Designing a Minibinder for a Mycobacterial Peptidase M50 Domain

The target was a Peptidase M50 protein from Mycobacteriaceae, and the sequence shown may be only one of its domains. The binder was a minibinder of 74 residues.

Target sequence: MPRPLRGLPTVGIDDVDAHHRVIVTGSAGDLAAVLTRLLKADRLDVEVAHARTSWSARRALRGTARRVPLIRDETGTVLVSAAEWHGKEAAPLEGEAIVDDTVLFDGQAHGVRIEPLDAVPGLRASVLSRRGRPLGWVSGRAAQLGTPGAVVVRDGATMARPVRRSTFYRHTQGWLRVG

Starting binder sequence: RRRRSRDDRDGVEAVIGARRGRRDEEEEERYEEIFDQFWPRLWKLYFIARRTGDRELFDRLYDKLVQEILAAEQ

This is the structural model for those sequences.
Amino acid sequence: MPRPLRGLPTVGIDDVDAHHRVIVTGSAGDLAAVLTRLLKADRLDVEVAHARTSWSARRALRGTARRVPLIRDETGTVLVSAAEWHGKEAAPLEGEAIVDDTVLFDGQAHGVRIEPLDAVPGLRASVLSRRGRPLGWVSGRAAQLGTPGAVVVRDGATMARPVRRSTFYRHTQGWLRVG
Amino acid sequence: RRRRSRDDRDGVEAVIGARRGRRDEEEEERYEEIFDQFWPRLWKLYFIARRTGDRELFDRLYDKLVQEILAAEQ
Repeated sequence: MPRPLRGLPTVGIDDVDAHHRVIVTGSAGDLAAVLTRLLKADRLDVEVAHARTSWSARRALRGTARRVPLIRDETGTVLVSAAEWHGKEAAPLEGEAIVDDTVLFDGQAHGVRIEPLDAVPGLRASVLSRRGRPLGWVSGRAAQLGTPGAVVVRDGATMARPVRRSTFYRHTQGWLRVG
Repeated sequence: RRRRSRDDRDGVEAVIGARRGRRDEEEEERYEEIFDQFWPRLWKLYFIARRTGDRELFDRLYDKLVQEILAAEQ
């Protein structure tokens, strides 16, 4: 708990929409869970900060919110930091991936990385090298993958089962980010 | 007590740490099933964007599709 936040009420996930501003002190995954709850509750008017240090906590308390793109996937889950698509184990990622009107790859790739942007169009995505480096970013509203099988990593968490389809896209309403 | 509200429902700021909610695999599966109904139309928007080069049309059609998905998720 950063010191500037001492004395503020601590709430659970079911109560985040009862306040004007919620300060998340956990991981990127915890921030994503809060935003996912607010999305489902139609409460994207709640201001949200991610504060893990005394400095960021002071900014969370004093700062003004800005409306930024909200990126979500097909499971209804918000993406805040980054997602990746990979083939199973050591296999190449197979299939076709697009960002809006641009093909990222068709056939095989070593992987794809997707990152939210803080402005329209909303996200950027890149095919990855064998060593995991982005080879070139394409910005857009939606990144879509069709595949016989892919592993999805979302904000540092590997999804339990491979997927045949994956989509990350900008929602119609952004979220109010502080700091 | 002027600096802070004692009523958490009325407080301006609140803090949340680690997530406390239960994992909801059934809800995630429901969302996936709903989204699968829209997959062909999402892919079609790609072809429309390529044929027209019209970003404003793409965004309007995408917004409409997202609104339909949200309605189905209710």

Every structure described here, and the effect of every sequence change, was inferred from a structure prediction model; nothing was measured. Each variant was built from the best design so far, called the running best, and replaced it only if predicted to be better.

The site on the target had two parts. One was formed by the first strand, around Arg21 to Val24, with the loops near Pro9 and His19. The other was a broader surface running from Arg72 and Glu74 through Ile98 and Asp100 to Arg141, Arg165 and Tyr169. In the starting design, a short binder strand, residues 12 to 15, paired with the first part through backbone hydrogen bonds. The two binder helices covered the second. Helix 1 laid aromatic residues such as Phe35, Trp39 and Trp43 against it, while helix 2 offered acids, notably Asp59, Asp63 and Glu73, to target arginines.

The first variant changed glutamate 73 to glutamine, near the end of helix 2. With this replacement, the binder was predicted to bind the target worse than the running best, which stayed as it was. Glu73 had formed a salt bridge with target Arg72; Gln73 kept only a hydrogen bond to it. The likely reason is the lost negative charge, although some contacts of the distant binder strand with Leu8 and Arg21 also disappeared.

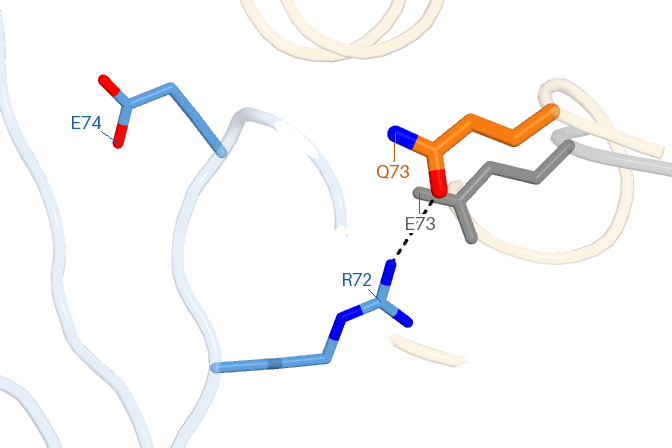
Glutamate 73 to glutamine, with target residues Arg72 and Glu74; the old side chain is gray, the new one orange and the target's residues blue. Here and below, any dashes link polar atoms that lie close in one sampled model; the text counts only contacts that most of the models share.

The next variant carried tyrosine 46 to phenylalanine, on helix 1. Its complex with the target was predicted to be tighter than that of the running best, so Phe46 was carried forward. Both side chains lay against target Ile98, Asp101 and Val103. The replacement removed a hydroxyl and kept the ring, but with the contacts unchanged, they do not explain the gain.

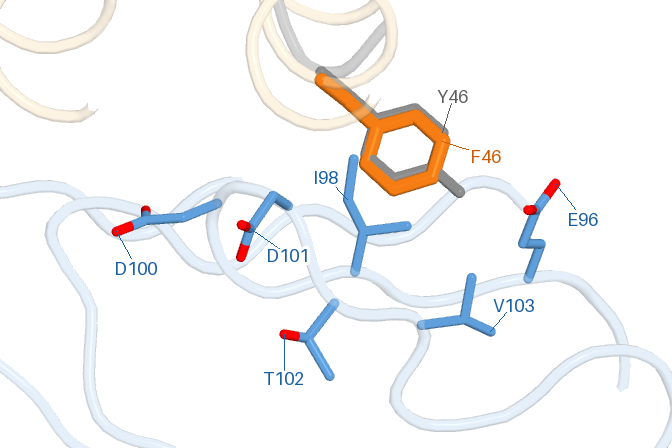
Tyrosine 46 to phenylalanine, beside target residues Ile98, Asp101 and Val103.

Three replacements were then made together: glutamate 13 to asparagine, arginine 20 to tyrosine and leucine 42 to tyrosine. The combination was predicted to reduce affinity for the target, and the running best was kept. Residue 13, on the binder strand, touched the target only lightly before and after. Tyr20 gained contact with target Ile13, and Tyr42 with Gln144. Elsewhere, binder Arg19 lost its contacts with Asp30 and Ala33, and Trp39 lost Leu145. The new aromatic contacts perhaps came at the expense of older ones, but the fault cannot be assigned to any one replacement.

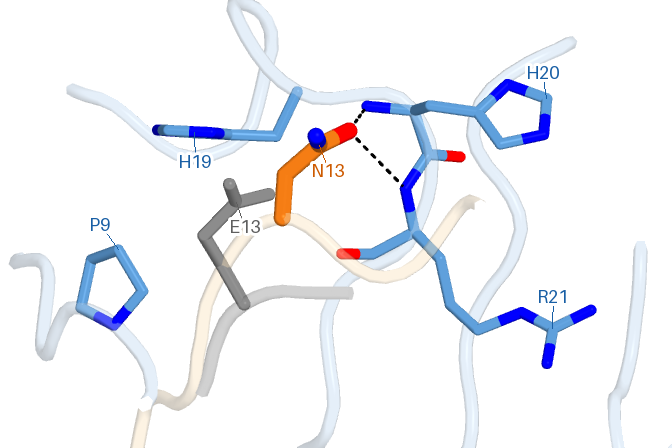
Glutamate 13 to asparagine, near target residues Pro9, His19, His20 and Arg21.

The next variant changed tryptophan 39 to phenylalanine, in the middle of helix 1. With it, the binder was predicted to grip the target about as well as the running best, which was retained. Trp39 had rested on target Leu145 and Arg165; Phe39 kept only Arg165. The smaller ring probably reached less far, yet it was still aromatic, which may be why little was lost.

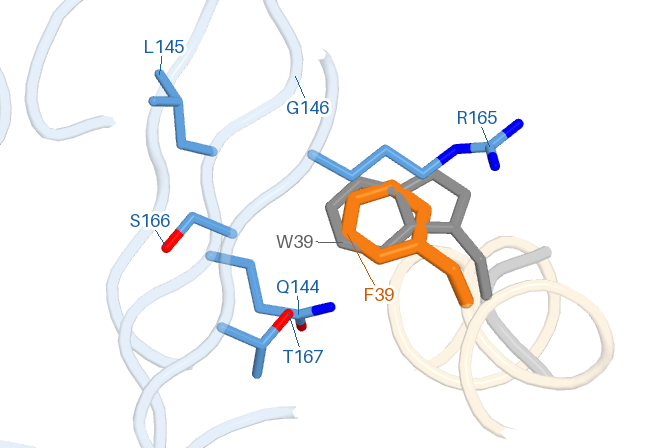
Tryptophan 39 to phenylalanine, with target residues Leu145 and Arg165 among those drawn.

Aspartate 10 to leucine came next, in the loop before the binder strand. The binder was predicted to bind the target about equally well, and the running best did not change. Asp10 had only grazed target Ala18, and Leu10 only grazed His20. A side chain with so little contact probably had little to contribute, whether charged or greasy.

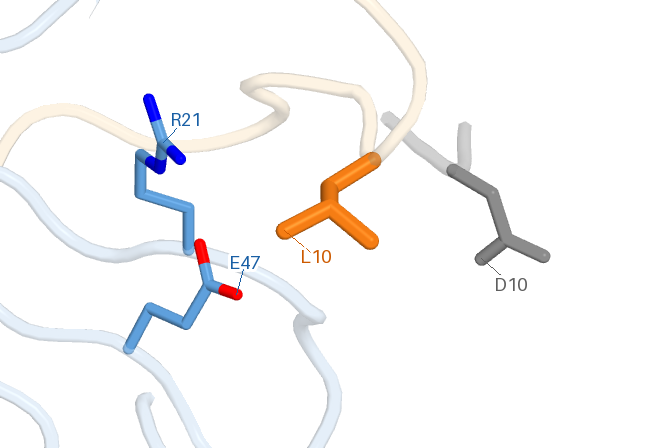
Aspartate 10 to leucine, with the old binder laid onto the new pose and target residues Arg21 and Glu47 shown.

Valine 12 to threonine followed, on the binder strand. The resulting complex was predicted to be no different from the running best, which stayed in place. Val12 had made slight contact with target Arg21. Thr12 formed a hydrogen bond to His19, and its backbone paired with that of His20. Threonine's polar group probably allowed the bond to His19, but the new bonds brought no predicted gain.

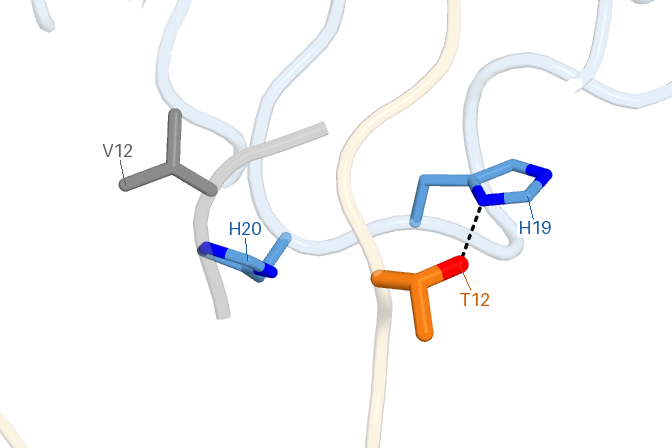
Valine 12 to threonine, with the old binder laid onto the new pose, near target residues His19 and His20.

The next replacement was glutamate 28 to methionine, early in helix 1. It was predicted to be neutral with respect to affinity, so the running best was kept. Glu28 had lain against target Thr75 and formed a salt bridge with Arg154; Met28 kept Thr75 alone. Methionine cannot pair with an arginine by charge. That loss may have been offset by binder Arg23, whose side chain now formed a hydrogen bond to the backbone of Thr75.

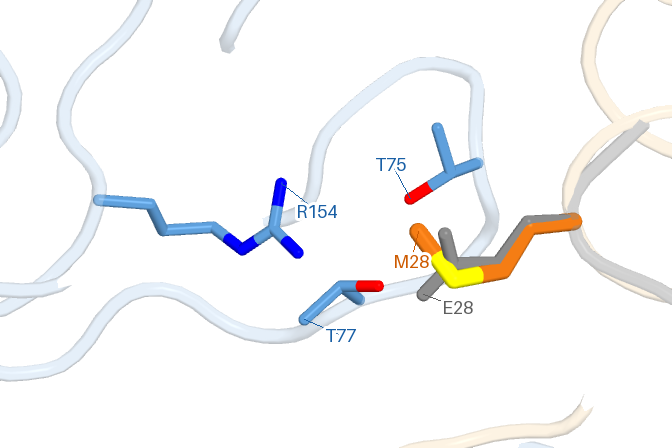
Glutamate 28 to methionine, with target residues Thr75, Thr77 and Arg154.

The next variant combined arginine 2 to leucine, phenylalanine 35 to tryptophan and arginine 55 to histidine. With these, the binder was predicted to grip the target far worse, and the running best was kept. Residue 2 had no steady contact in either form. Trp35 still lay against target Glu74, Thr167 and Tyr169, and added a hydrogen bond to the backbone of Glu74. His55 lost the salt bridge that Arg55 had made with Asp100. That lost charge pair and the bulk of tryptophan are both candidate causes, but this variant does not separate them.

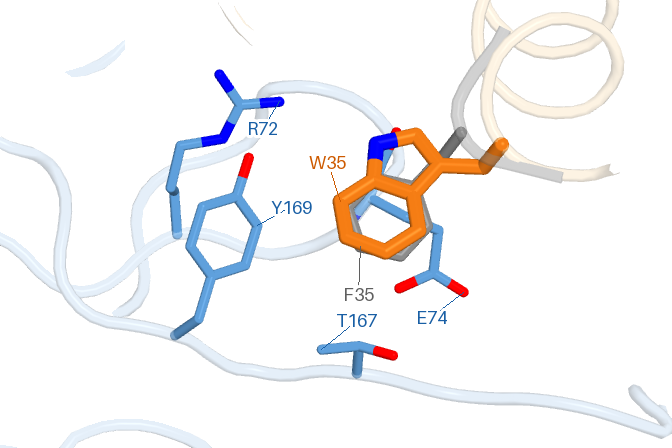
Phenylalanine 35 to tryptophan, with target residues Arg72, Glu74, Thr167 and Tyr169.

Arginine 55 was then changed alone, to methionine. The binder was predicted to bind the target about equally well, and the running best was unchanged. The salt bridge with target Asp100 was again lost, but Met55 lay against both Asp100 and Asp101. Losing that charge pair was therefore not costly in itself here, perhaps because methionine's long side chain kept contact with the surface.

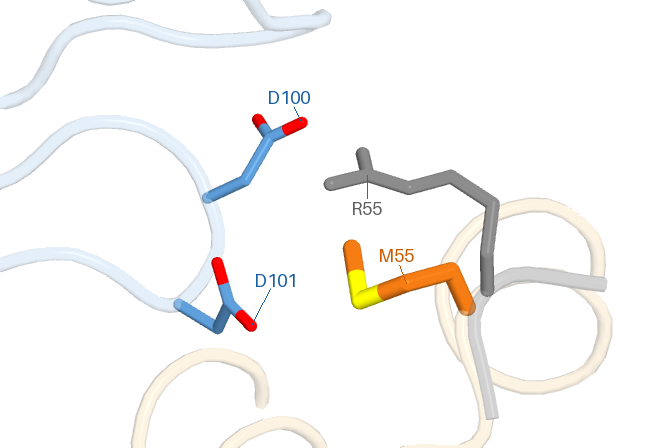
Arginine 55 to methionine, with target residues Asp100 and Asp101.

Arginine 2 to aspartate, tryptophan 39 to phenylalanine and phenylalanine 46 to arginine were tried together. The complex was predicted to be no tighter or looser than with the running best, which remained. Asp2 made no steady contact, and Phe39 again kept Arg165 without Leu145. Arg46 formed a salt bridge with target Glu96 and stayed against Ile98 and Asp101, but lost Val103. The new charge pair may have made up for the lost aromatic ring.

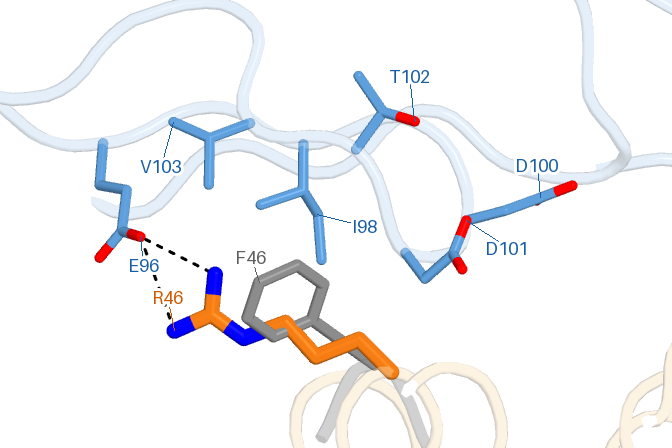
Phenylalanine 46 to arginine, with target residues Glu96, Ile98, Asp101 and Val103 among those drawn.

The next variant changed isoleucine 16 to threonine, in the loop after the binder strand. The substitution was predicted to be neutral with respect to affinity, and the running best was kept. Ile16 had touched target Val11 and Thr25 lightly, whereas Thr16 formed a hydrogen bond to Asp30. The binder also shifted on the target, and Arg19 lost its own backbone hydrogen bond to Asp30. One polar contact seems to have replaced another.

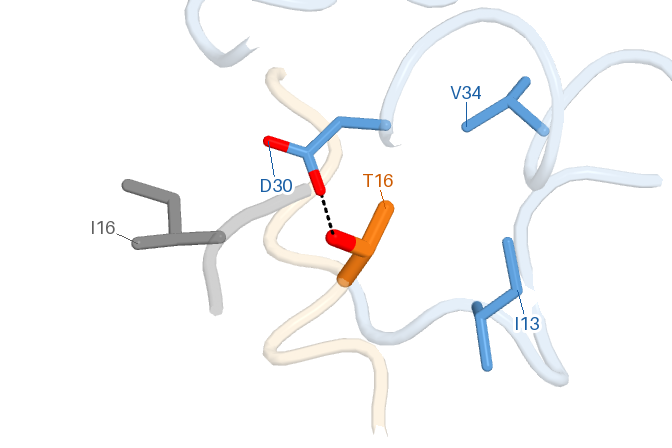
Isoleucine 16 to threonine, with the old binder laid onto the new pose and target residues Ile13, Asp30 and Val34 shown.

Alanine 14 to serine, leucine 42 to methionine and alanine 49 to leucine were then introduced together. With them, the binder was predicted to grip the target better, and all three were carried forward. On the binder strand, the side chain of Ser14 formed a hydrogen bond to the backbone of target Pro9. On helix 1, Met42 reached Gln144, Thr167 and Tyr169, where Leu42 had only brushed Gln144, and Leu49 covered Asp100 as well as Asp101. The longer side chains probably filled more of the surface, but the gain belongs to the three as a group.

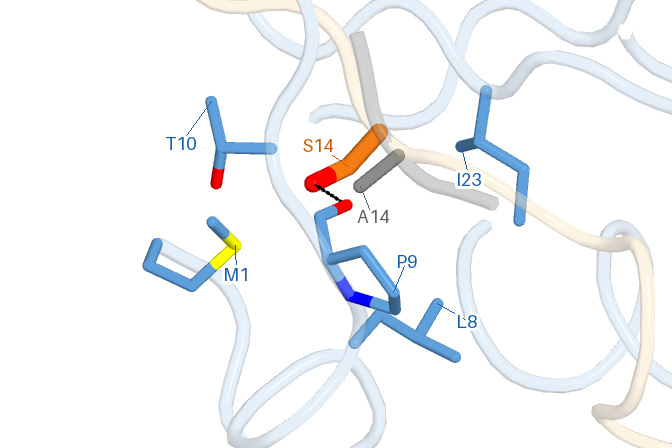
Alanine 14 to serine, with target residues Met1, Leu8, Pro9, Thr10 and Ile23.

Glutamate 28 to serine, glutamate 32 to glutamine and aspartate 59 to phenylalanine formed the next combination. The binder was predicted to bind the target far worse, and the running best stood. In it, Glu28 and Glu32 both formed salt bridges with target Arg161, and Asp59 did so with Arg141 and Arg170. All of these were lost; Phe59 merely lay against Arg141. Removing three negative charges facing arginines is the likely cause, though their separate shares are unknown.

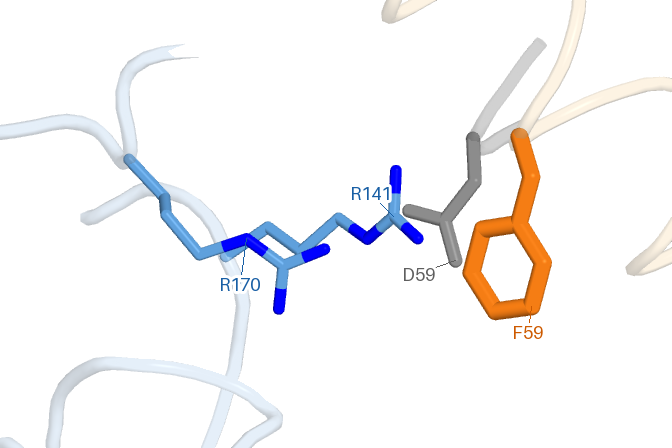
Aspartate 59 to phenylalanine, with target residues Arg141 and Arg170.

Arginine 2 to alanine was tried by itself, near the start of the binder. The complex was predicted to be no different from the running best, which was kept. Neither side chain had a steady contact with the target, which probably accounts for the result.

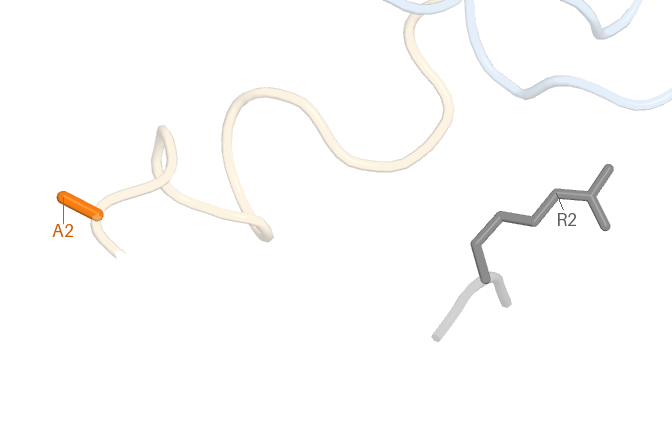
Arginine 2 to alanine, with the old binder laid onto the new pose; no target residue lies close enough to be drawn.

Alanine 18 to glycine, arginine 23 to lysine and phenylalanine 46 to tyrosine were combined next. Together they were predicted to be neutral with respect to affinity, and the running best was retained. Gly18 and Lys23 had no steady contact, so Arg23's hydrogen bond to the backbone of target Thr75 was lost. Tyr46 kept Ile98 but gave up Ala142 and Gln144, and the binder shifted. The contacts do not explain why these losses carried no predicted cost.

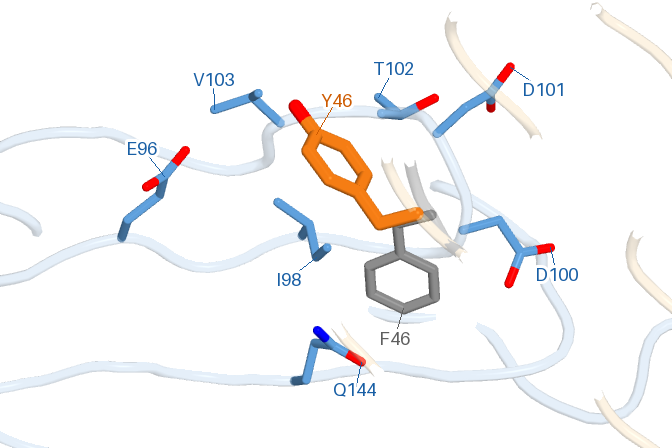
Phenylalanine 46 to tyrosine, with target residues Ile98, Asp100, Asp101 and Gln144 among those drawn.

The overall best was therefore the design carrying Ser14, Met42, Phe46 and Leu49, predicted to be far better than the start.

Final binder sequence: RRRRSRDDRDGVESVIGARRGRRDEEEEERYEEIFDQFWPRMWKLFFILRRTGDRELFDRLYDKLVQEILAAEQ

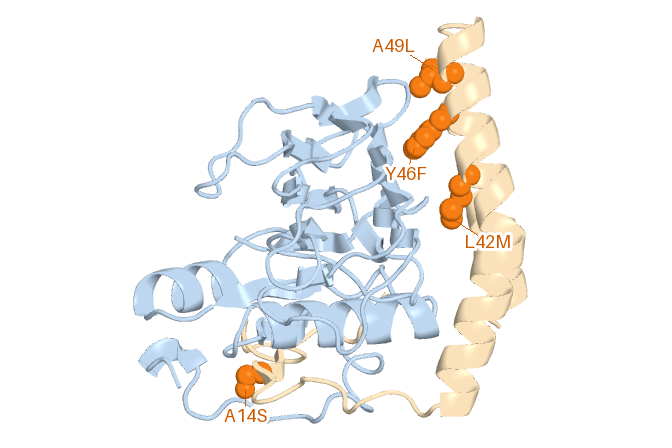
The whole final complex, with the target pale blue, the binder pale orange and the side chains that differ from the start as orange spheres.

The predictions favor a binder that answers this target's arginines with acids. Glu73 faces Arg72, and even glutamine was predicted to be worse there. Asp59 faces Arg141 and Arg170, while Glu28 and Glu32 face Arg161; stripping all three of charge at once is best avoided, although Glu28 alone tolerated methionine in an earlier background. Along the middle of helix 1, the surface favors aromatic and long greasy side chains. Position 39 accepted tryptophan or phenylalanine. At position 46, phenylalanine was predicted to beat tyrosine when tested alone, though arginine and tyrosine were each tolerated in combinations. Met42 and Leu49 belong to a favorable group with Ser14 on the strand, whereas Tyr42 appeared in an unfavorable one. Phe35 is best kept, with the caution that tryptophan was tried only alongside other changes. Position 55 can lose its charge if methionine takes its place; histidine remains in doubt. Positions 2, 10, 12 and 16 tolerated the single replacements tried, so they offer freedom but showed no predicted route to stronger binding.